# Shaping a nanobody against a COQ10 START domain protein

The target is a coenzyme Q-binding protein COQ10 START domain-containing protein from leotiomyceta, possibly a single domain of it: MSSAVPLEPWPPKSLSTVLVSASETILPSYASTKISAPAPLVFSTLLDTSTYPEWNTWCPSVTIAAQPDANFDNGSPTTASSPGSQHSPVLQKDTHFTLHVIMDASKPSKTTDTHLRVTDISIPTKQSDYIPVPLLQSPSFTQNLAKVYRVAWTVEGGFVALGLRSERFHEVIVLGQEECEVRTWECLGGILI

The starting binder is a nanobody of 120 residues: QVQLVESGGGMVQPGGSLRLSCAASGFTYRTLLSSWVRRAPGKGPEWVSDIIVSSGATYYADSVKGRFTISRDNAKNTLYLQMNSLKPEDTALYYCVKVDEYHMVLFLSWGQGTQVTVSS

The two are predicted to dock like this:
């Protein structure tokens, strides 16, 4: 990895996630963009679903169905565990949430719901215990761990009835004090015949 | 919103054939995969067949291989299931299912189903 020859460009020919390997993927999707803002700010904005109305045109509304630890919400486990109560809007590992996707811009009150669970969150100071080391070294993932913030989630419900799984990763990569790159990719697969 | 409407179900004797259709209406999204799923009375959902839109690849449950054929007409935006050599155990409510992508979000749509009854 220290060769003068450039490493693989992103995206690689084959994209992987933890739940859906490149060999199991029937369709990857991916995008990247550069943002003129600090990576930590961009990442915190991505995790804070209460900000989505300000920037997420297609999924401005999110419902948090469950948080894994009531203490994270307000320091009291008993106040945050009630179904339908106010949960923290901030994604954490094992948050269950619903994206309300606007499918037709002329009818923004009509949405299609996607139910998700956060599988991983990692930052430069707290590396993932979810991503296996061999996979973390693959070209799908950013190699300089000191420069990357990650959140991942999987679809729950509907896909299980079809024998399918999907997982989406987001990386926010430090390019400078006021510049980052956001990469996102999703792998759908799981039916092997 | 996508609406899926199945048709072509009915009653048939063992050894008969039926052709199920699924028409999609409403706003059109990029379809990744289409599927047939069935639910027999008192049972959970059973996957029947998939077709991958981009490659045309097809997959079948072992219980239906060689008897059922999934296909798709992209011009008509219609999914089909040709069911031959039908057996009483094929009796179920058959659902059309689509996996779509829109703005990097995957989502699943189901129809209301069409009944297939195989009995003498």
């Amino acid at each position: 990895m220290s060769s003068a020859v450039p490493l693989e460009p992103w995206p690689p020919k084959s994209l992987s996630t933890v739940l859906v390997s490149a060999s199991e993927t029937i369709l990857p999707s991916y995008a990247s963009t550069k943002i003129s803002a600090p990576a930590p700010l961009v990442f915190s904005t991505l995790l804070d679903t209460s900000t989505y109305p300000e920037w997420n045109t297609w999924c401005p509304s999110v419902t948090i169905a469950a948080q894994p630890d009531a203490n994270f919400d307000n320091g009291s486990p008993t106040t945050a565990s009630s179904p339908g109560s106010q949960h923290s809007p901030v994604l954490q590992k094992d948050t269950h949430f619903t994206l309300h996707v606007i499918m037709d811009a002329s009818k923004p009150s009509k949405t299609t719901d996607t139910h998700l669970r956060v599988t991983d969150i990692s930052i430069p100071t707290k590396q993932s215990d979810y991503i296996p080391v061999p996979l973390l070294q693959s070209p799908s993932f950013t190699q300089n761990l000191a420069k990357v913030y990650r959140v991942a989630w999987t679809v729950e419900g509907g896909f299980v009835a079809l024998g399918l799984r999907s997982e989406r990763f987001h990386e926010v990569i430090v390019l400078g004090q006021e510049e980052c790159e956001v990469r996102t990719w999703e792998c759908l697969g799981g039916i092997l015949i | 919103q996508v609406q899926l409407v199945e048709s072509g179900g009915g009653m048939v004797q063992p050894g008969g054939s039926l052709r199920l259709s699924c028409a999609a209406s409403g706003f059109t999204y990029r379809t990744l995969l289409s599927s047939w799923v069935r639910r027999a009375p008192g049972k959970g959902p059973e996957w029947v067949s998939d077709i991958i839109v981009s490659s045309g690849a097809t997959y079948y449950a072992d219980s239906v291989k060689g008897r059922f054929t999934i296909s798709r007409d992209n011009a008509k935006n219609t999914l089909y299931l040709q069911m031959n050599s039908l057996k009483p155990e094929d009796t179920a409510l058959y659902y059309c299912v689509k996996v779509d992508e829109y703005h990097m979000v995957l989502f699943l749509s189901w129809g209301q189903g069409t009944q297939v009854t195989v009995s003498s």

The site is largely hydrophobic. The binder's third loop, CDR3, meets target Trp58, Val101, Met103, Phe159 and Leu188, as well as the charged target Arg168 and Glu186. CDR1, CDR2 and the framework add contacts, including target Ile26, Leu27, Leu162 and Leu164.

The structures and the effects of each change are inferred by computation, not measured. Numbering is sequential along each chain, and residues belong to the binder unless marked "target". Each design is built on and compared with the working design, the best so far.

## CDR1 and the CDR3 residues near target Trp58

Design 1. Is Leu33Phe + His103Phe likely to strengthen binding?

Prediction: No, it probably weakens it. In the starting design, Leu33 rests against target Leu164, and His103 lies against target Trp58 and hydrogen-bonds to it. Phenylalanine adds bulk at 33 and cannot make that bond at 103. The new binder cannot be placed reliably, so either explanation is tentative.

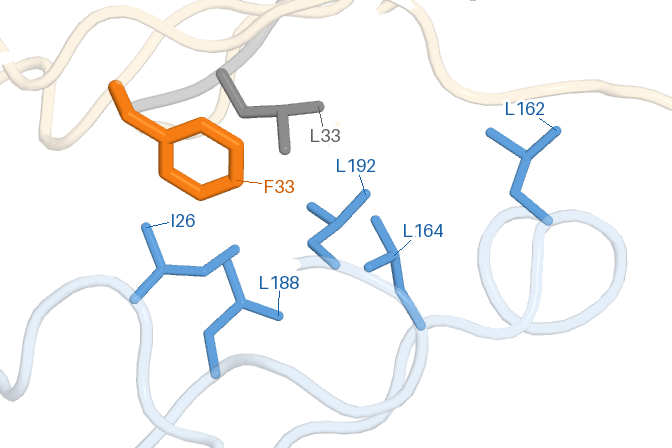
Leu33Phe near target Ile26, Leu164 and Leu188, with the old side chain gray, the new one orange and target residues blue. The close-ups each come from a single predicted structure, whose polar contacts are dashed; only those that persist from model to model count as bonds in the text.

Design 2. Does Tyr29Leu + Leu108Tyr compromise binding?

Prediction: No, binding should be about the same. Leu29 keeps tyrosine's contact with target Met103 but loses the hydrogen bond to its backbone. Position 108 trades target Gly158 for target Phe159, and Phe27 reaches target Met103. Gains and losses may cancel, and the working design stays.

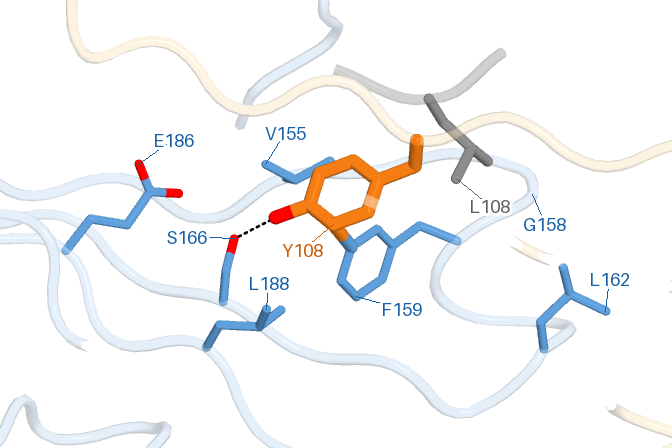
Leu108Tyr beside target Gly158, Phe159 and Leu162.

Design 3. Could Tyr102Pro + His103Asn weaken the interaction with the target?

Prediction: Yes, it likely weakens it. Both original rings lie against target Trp58, and Tyr102 also meets target Met103. Proline restricts the backbone, while asparagine offers less surface than histidine. Either could unsettle the loop, but the new contacts are uncertain.

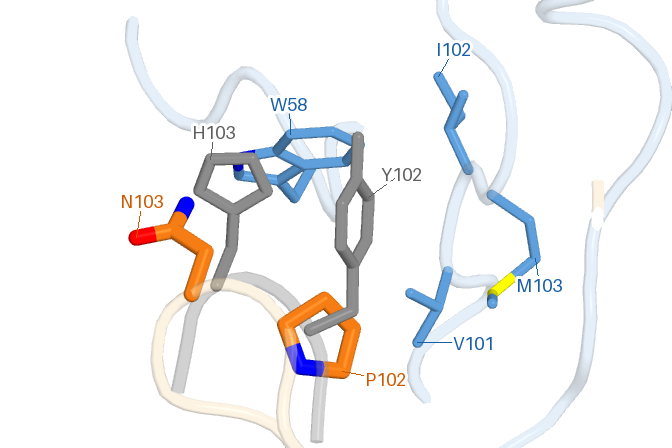
Tyr102Pro + His103Asn near target Trp58 and Met103.

Design 4. Does binding survive Leu33Tyr + His103Asn intact?

Prediction: No, it is expected to weaken. Tyrosine brings a larger, more polar group to the position beside target Leu164, and the ring facing target Trp58 is again removed. No dependable arrangement emerges. Each weaker design so far replaces His103, though never alone.

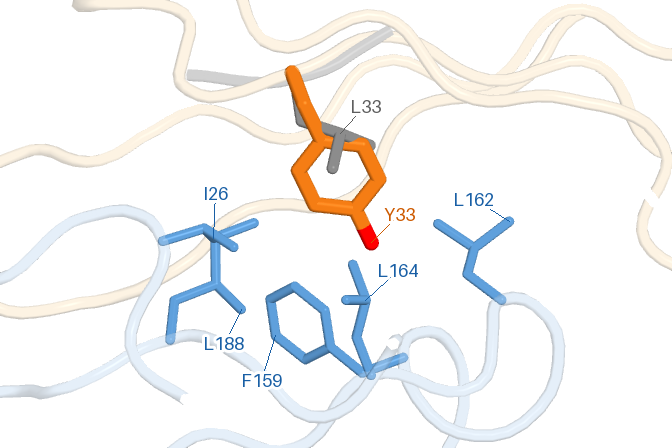
Leu33Tyr, laid onto the earlier design's pose, near target Ile26, Leu164 and Leu188.

Design 5. Is Gly56Asp + Tyr102Gly likely to strengthen binding?

Prediction: Yes, likely. Position 56 in CDR2 has no lasting target contact before or after. Gly102 gives up target Trp58 and only grazes target Met103, but Phe27 now meets that methionine and Val105 reaches target Leu99. Glycine may let CDR3 settle more comfortably, although the two changes cannot be separated. Both enter the working design.

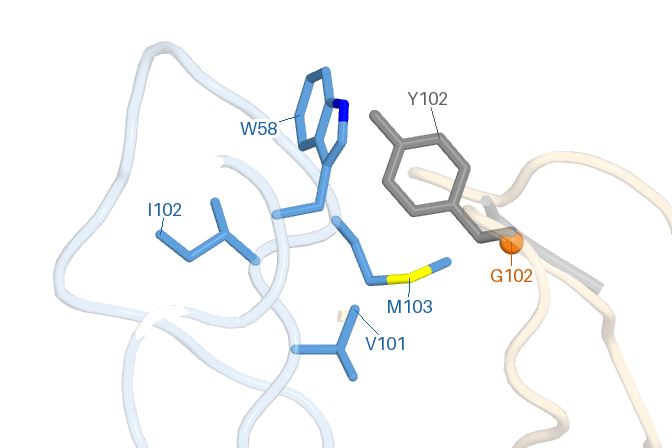
Tyr102Gly near target Trp58, Val101 and Met103.

## Along CDR3 and the edge of CDR1

Design 6. Does Glu101Gly + Phe107Ser compromise binding?

Prediction: Yes, modelled binding is severely compromised. Glu101 only brushes target Ser29, whereas Phe107 covers target Val101, Met103 and Thr112. Small, polar serine would cover this patch poorly, and a second glycine beside Gly102 could loosen the loop. With the binder's placement unresolved, both remain inferences.

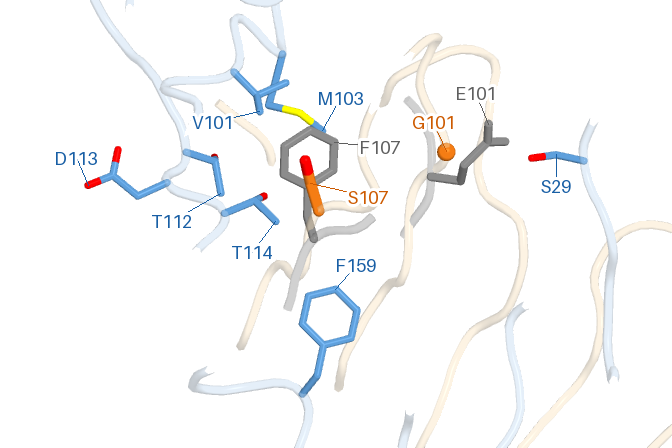
Glu101Gly + Phe107Ser with target Ser29, Val101, Met103 and Thr112.

Design 7. Could Leu33Phe + Ser35Arg weaken the interaction?

Prediction: Unlikely; it should stay similar. Phe33 keeps target Leu164 and adds target Ile26 and Leu188. Arg35 hydrogen-bonds to the backbone of target Leu162, where serine has no steady partner. Val105 loses target Leu99, however, and the added contacts bring no net benefit. Neither change is kept.

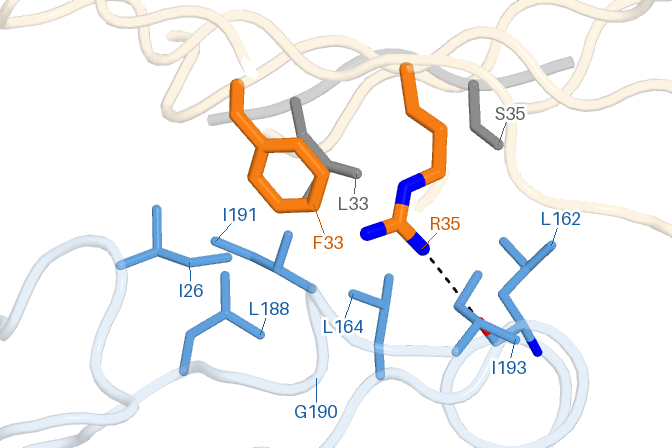
Leu33Phe + Ser35Arg near target Ile26, Leu162, Leu164 and Leu188.

Design 8. Does binding survive Gly102Arg + Met104Gly intact?

Prediction: Yes, it should hold about level. Arg102 hydrogen-bonds to the backbone of target Met103. Gly104 loses methionine's packing against target Ser29, Tyr30 and Arg168, but keeps the backbone hydrogen bond to that arginine, which needs no side chain. The working design is unchanged.

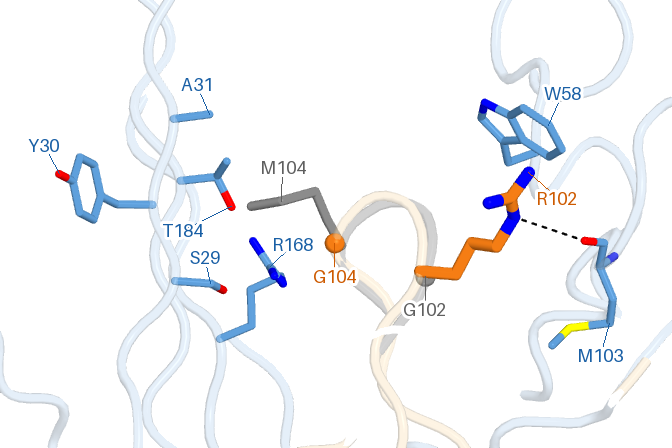
Gly102Arg + Met104Gly with target Ser29, Tyr30, Met103 and Arg168.

Design 9. Is Arg30Asn + Met104Gly likely to strengthen binding?

Prediction: No, it is probably neutral. Asn30 loses arginine's faint contact with target Leu27, and Gly104 again holds the backbone bond to target Arg168. Two neutral results suggest that the Met104 side chain is dispensable in this arrangement. Neither change carries forward.

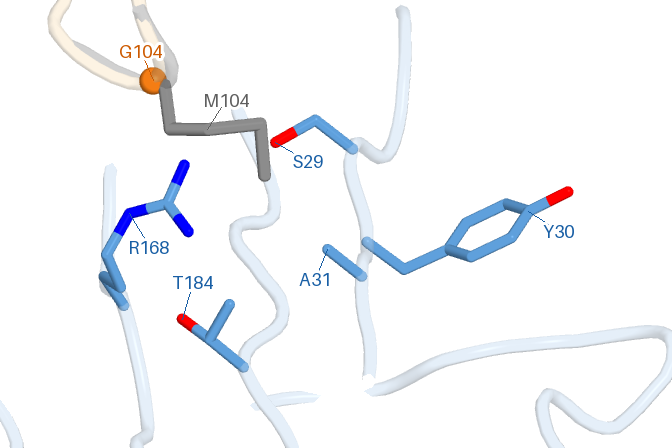
Met104Gly beside target Ser29, Tyr30 and Arg168.

Design 10. Does Ser35Ile + His103Met compromise binding?

Prediction: It should not; it is expected to strengthen it. Ile35 makes light contact with target Leu162 and Leu164, plausible neighbours for a nonpolar side chain. The binder's Met103 stays against target Trp58 without histidine's hydrogen bond, so that bond appears nonessential.

The binder also shifts, bringing Tyr29 to target Trp58 and Leu33 to target Ile26, while Met104 loses its packing with target Tyr30 and Arg168. Either change could drive the gain, and both join the working design.

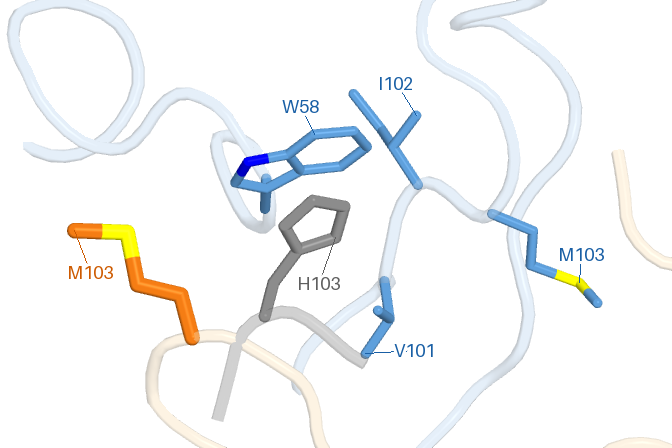
His103Met beside target Trp58 and Val101.

## CDR3 between target Trp58 and the strands

Design 11. Could Val105Gly + Phe107Trp weaken the interaction?

Prediction: Yes, it likely weakens it greatly. Val105 nestles among target Leu99, Thr114 and Leu116, whereas Gly105 leaves them and merely skims target Arg168 and Glu186. Trp107 retains target Val101 and Thr112 and adds target Met103. The vacated valine site is the more evident cost, though tryptophan's bulk may contribute.

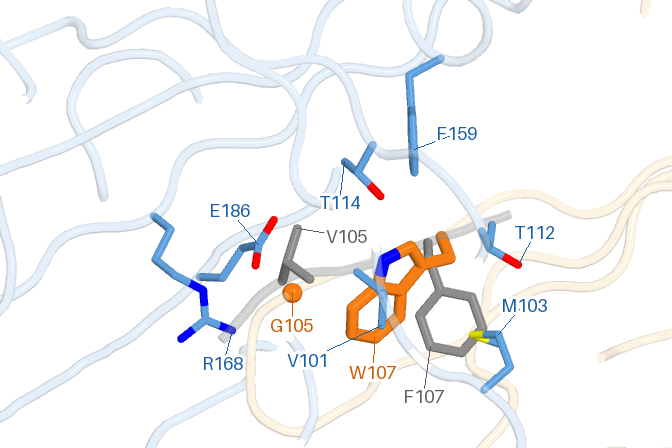
Val105Gly + Phe107Trp with target Val101, Thr112, Thr114 and Glu186.

Design 12. Does binding survive Val97Glu + Met103Leu intact?

Prediction: No, computed binding weakens sharply. Glu97, like valine, scarcely reaches target Leu162, but it puts a charge near that hydrophobic side chain. Leu103 leaves target Trp58 and instead makes a backbone hydrogen bond to target Arg168. The misplaced charge, the lost tryptophan contact or both may be responsible.

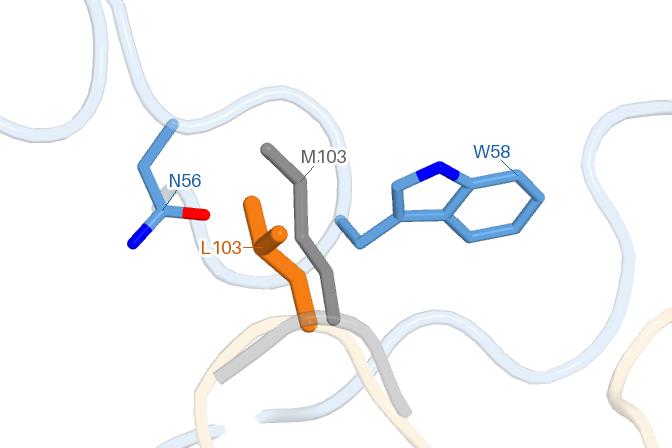
Met103Leu with target Asn56 and Trp58.

Design 13. Is Met103His + Phe107Leu likely to strengthen binding?

Prediction: Yes, likely. Restored His103 both lies against target Trp58 and hydrogen-bonds to it. Leu107 keeps target Val101 and Thr112 and gains target Met103, which Val2 now meets too. A hydrophobic side chain without a ring appears sufficient at 107, though its share of the gain is unknown. The working design takes both changes and retains Ile35.

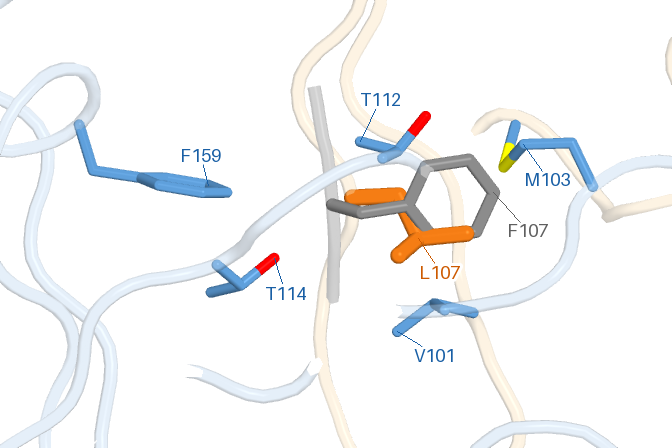
Phe107Leu among target Val101, Met103 and Thr112.

## Around target Phe159 and Glu186

Design 14. Does Glu101Val + Leu108Trp compromise binding?

Prediction: Yes, a large loss is expected. In the working design, Glu101 hydrogen-bonds to target Ser29, and Leu108 fits against target Gly158, Phe159 and Leu162. Valine's side chain cannot make that bond, and tryptophan may crowd the target helix. The modelled complex is too uncertain to show which matters.

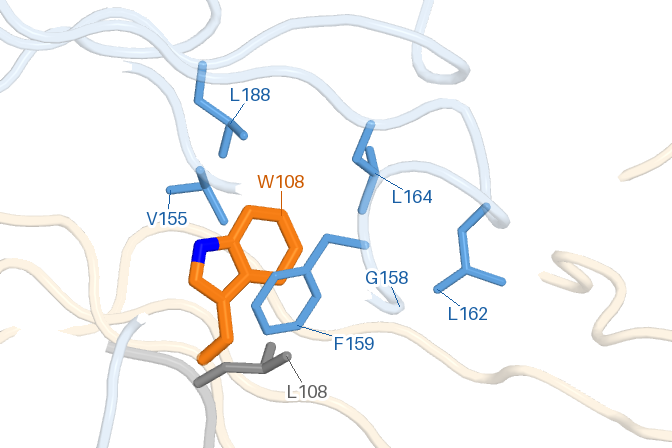
Leu108Trp beside target Gly158, Phe159 and Leu162.

Design 15. Could Val97Ile + Val105Asp weaken the interaction?

Prediction: Yes, probably by a wide margin. Ile97 makes fuller contact with target Leu162 and adds target Leu164. Asp105, however, abandons target Leu99, Thr114 and Leu116 and sits near the likewise negative target Glu186. The binder shifts, and lost packing plus repulsion plausibly explain the decline.

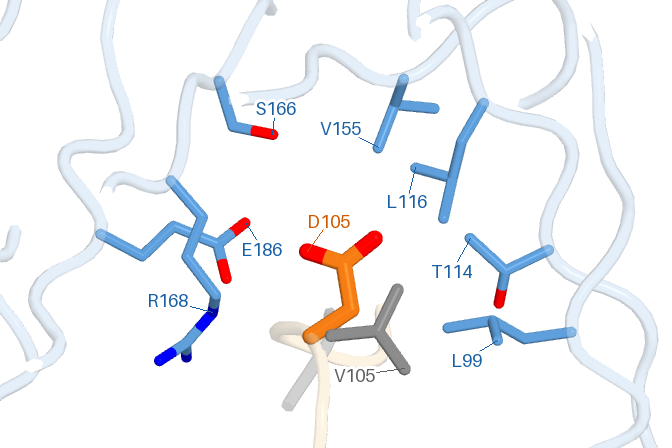
Val105Asp with target Leu99, Thr114, Leu116 and Glu186.

Design 16. Does binding survive Val97Ile + Leu106Arg intact?

Prediction: No, it should weaken greatly. Leu106 contacts target Phe159, Glu186 and Leu188, and its backbone bonds to target Thr114. Arg106 instead hydrogen-bonds with target Leu27 and Glu186. Ile97 meets target Leu162, but the binder moves, and Val37 and Val99 lose their hold on that helix. The new polar bonds seem a poor exchange for hydrophobic packing, although Ile97 may share the blame.

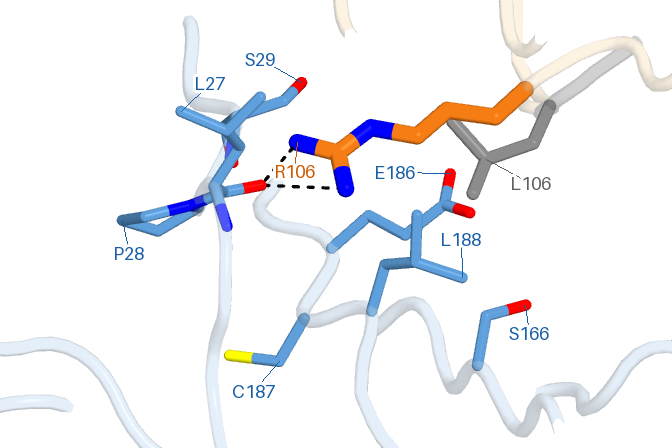
Leu106Arg near target Leu27, Glu186 and Leu188.

Design 17. Is Val99Leu + Leu106Asn likely to strengthen binding?

Prediction: No, it probably weakens it. Leu99 keeps target Phe159 and adds target Leu188. Asn106 hydrogen-bonds to target Glu186 but loses leucine's other contacts, and Glu101 loses its bond to target Ser29. This again suggests that position 106 suits a hydrophobic side chain, without isolating it.

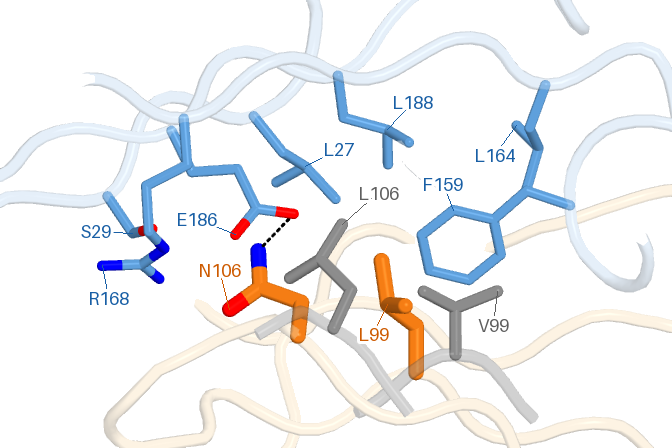
Val99Leu + Leu106Asn with target Phe159, Glu186 and Leu188.

## The whole interface

Design 13 is the best overall, with predicted binding far better than the start. It carries Ser35Ile + Gly56Asp + Tyr102Gly + Phe107Leu, and its interface is modelled with confidence.

Its sequence is: QVQLVESGGGMVQPGGSLRLSCAASGFTYRTLLSIWVRRAPGKGPEWVSDIIVSSDATYYADSVKGRFTISRDNAKNTLYLQMNSLKPEDTALYYCVKVDEGHMVLLLSWGQGTQVTVSS

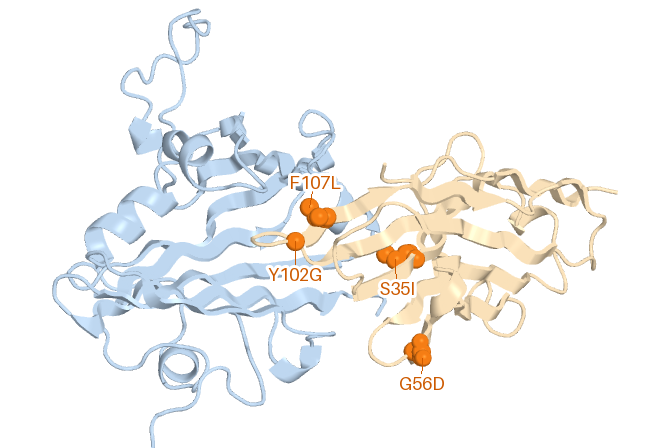
The final complex, with the target pale blue, the binder pale orange and side chains that differ from the start as orange spheres.

Because the changes come in pairs, preferences at single positions are inferences. The predictions favor a run of medium-sized hydrophobic side chains in CDR3. Val105 sits against target Leu99 and Leu116, Leu106 against target Phe159 and Leu188, Leu107 against target Val101 and Met103, and Leu108 along the helix bearing target Leu162.

Around that core, they favor a residue at 103 that keeps contact with target Trp58, as histidine and methionine do. The best design also has flexible Gly102, nonpolar Ile35 and a hydrogen bond from Glu101 to target Ser29. Position 104 bonds to target Arg168 through its backbone and tolerates glycine, at least in the earlier arrangement.

The predictions argue against stripping or charging position 105 and against polar side chains at 106 or 107. More tentatively, they discourage a charge at 97 and tryptophan at 108. On this surface, they favor preserving hydrophobic fit over trading it for extra hydrogen bonds.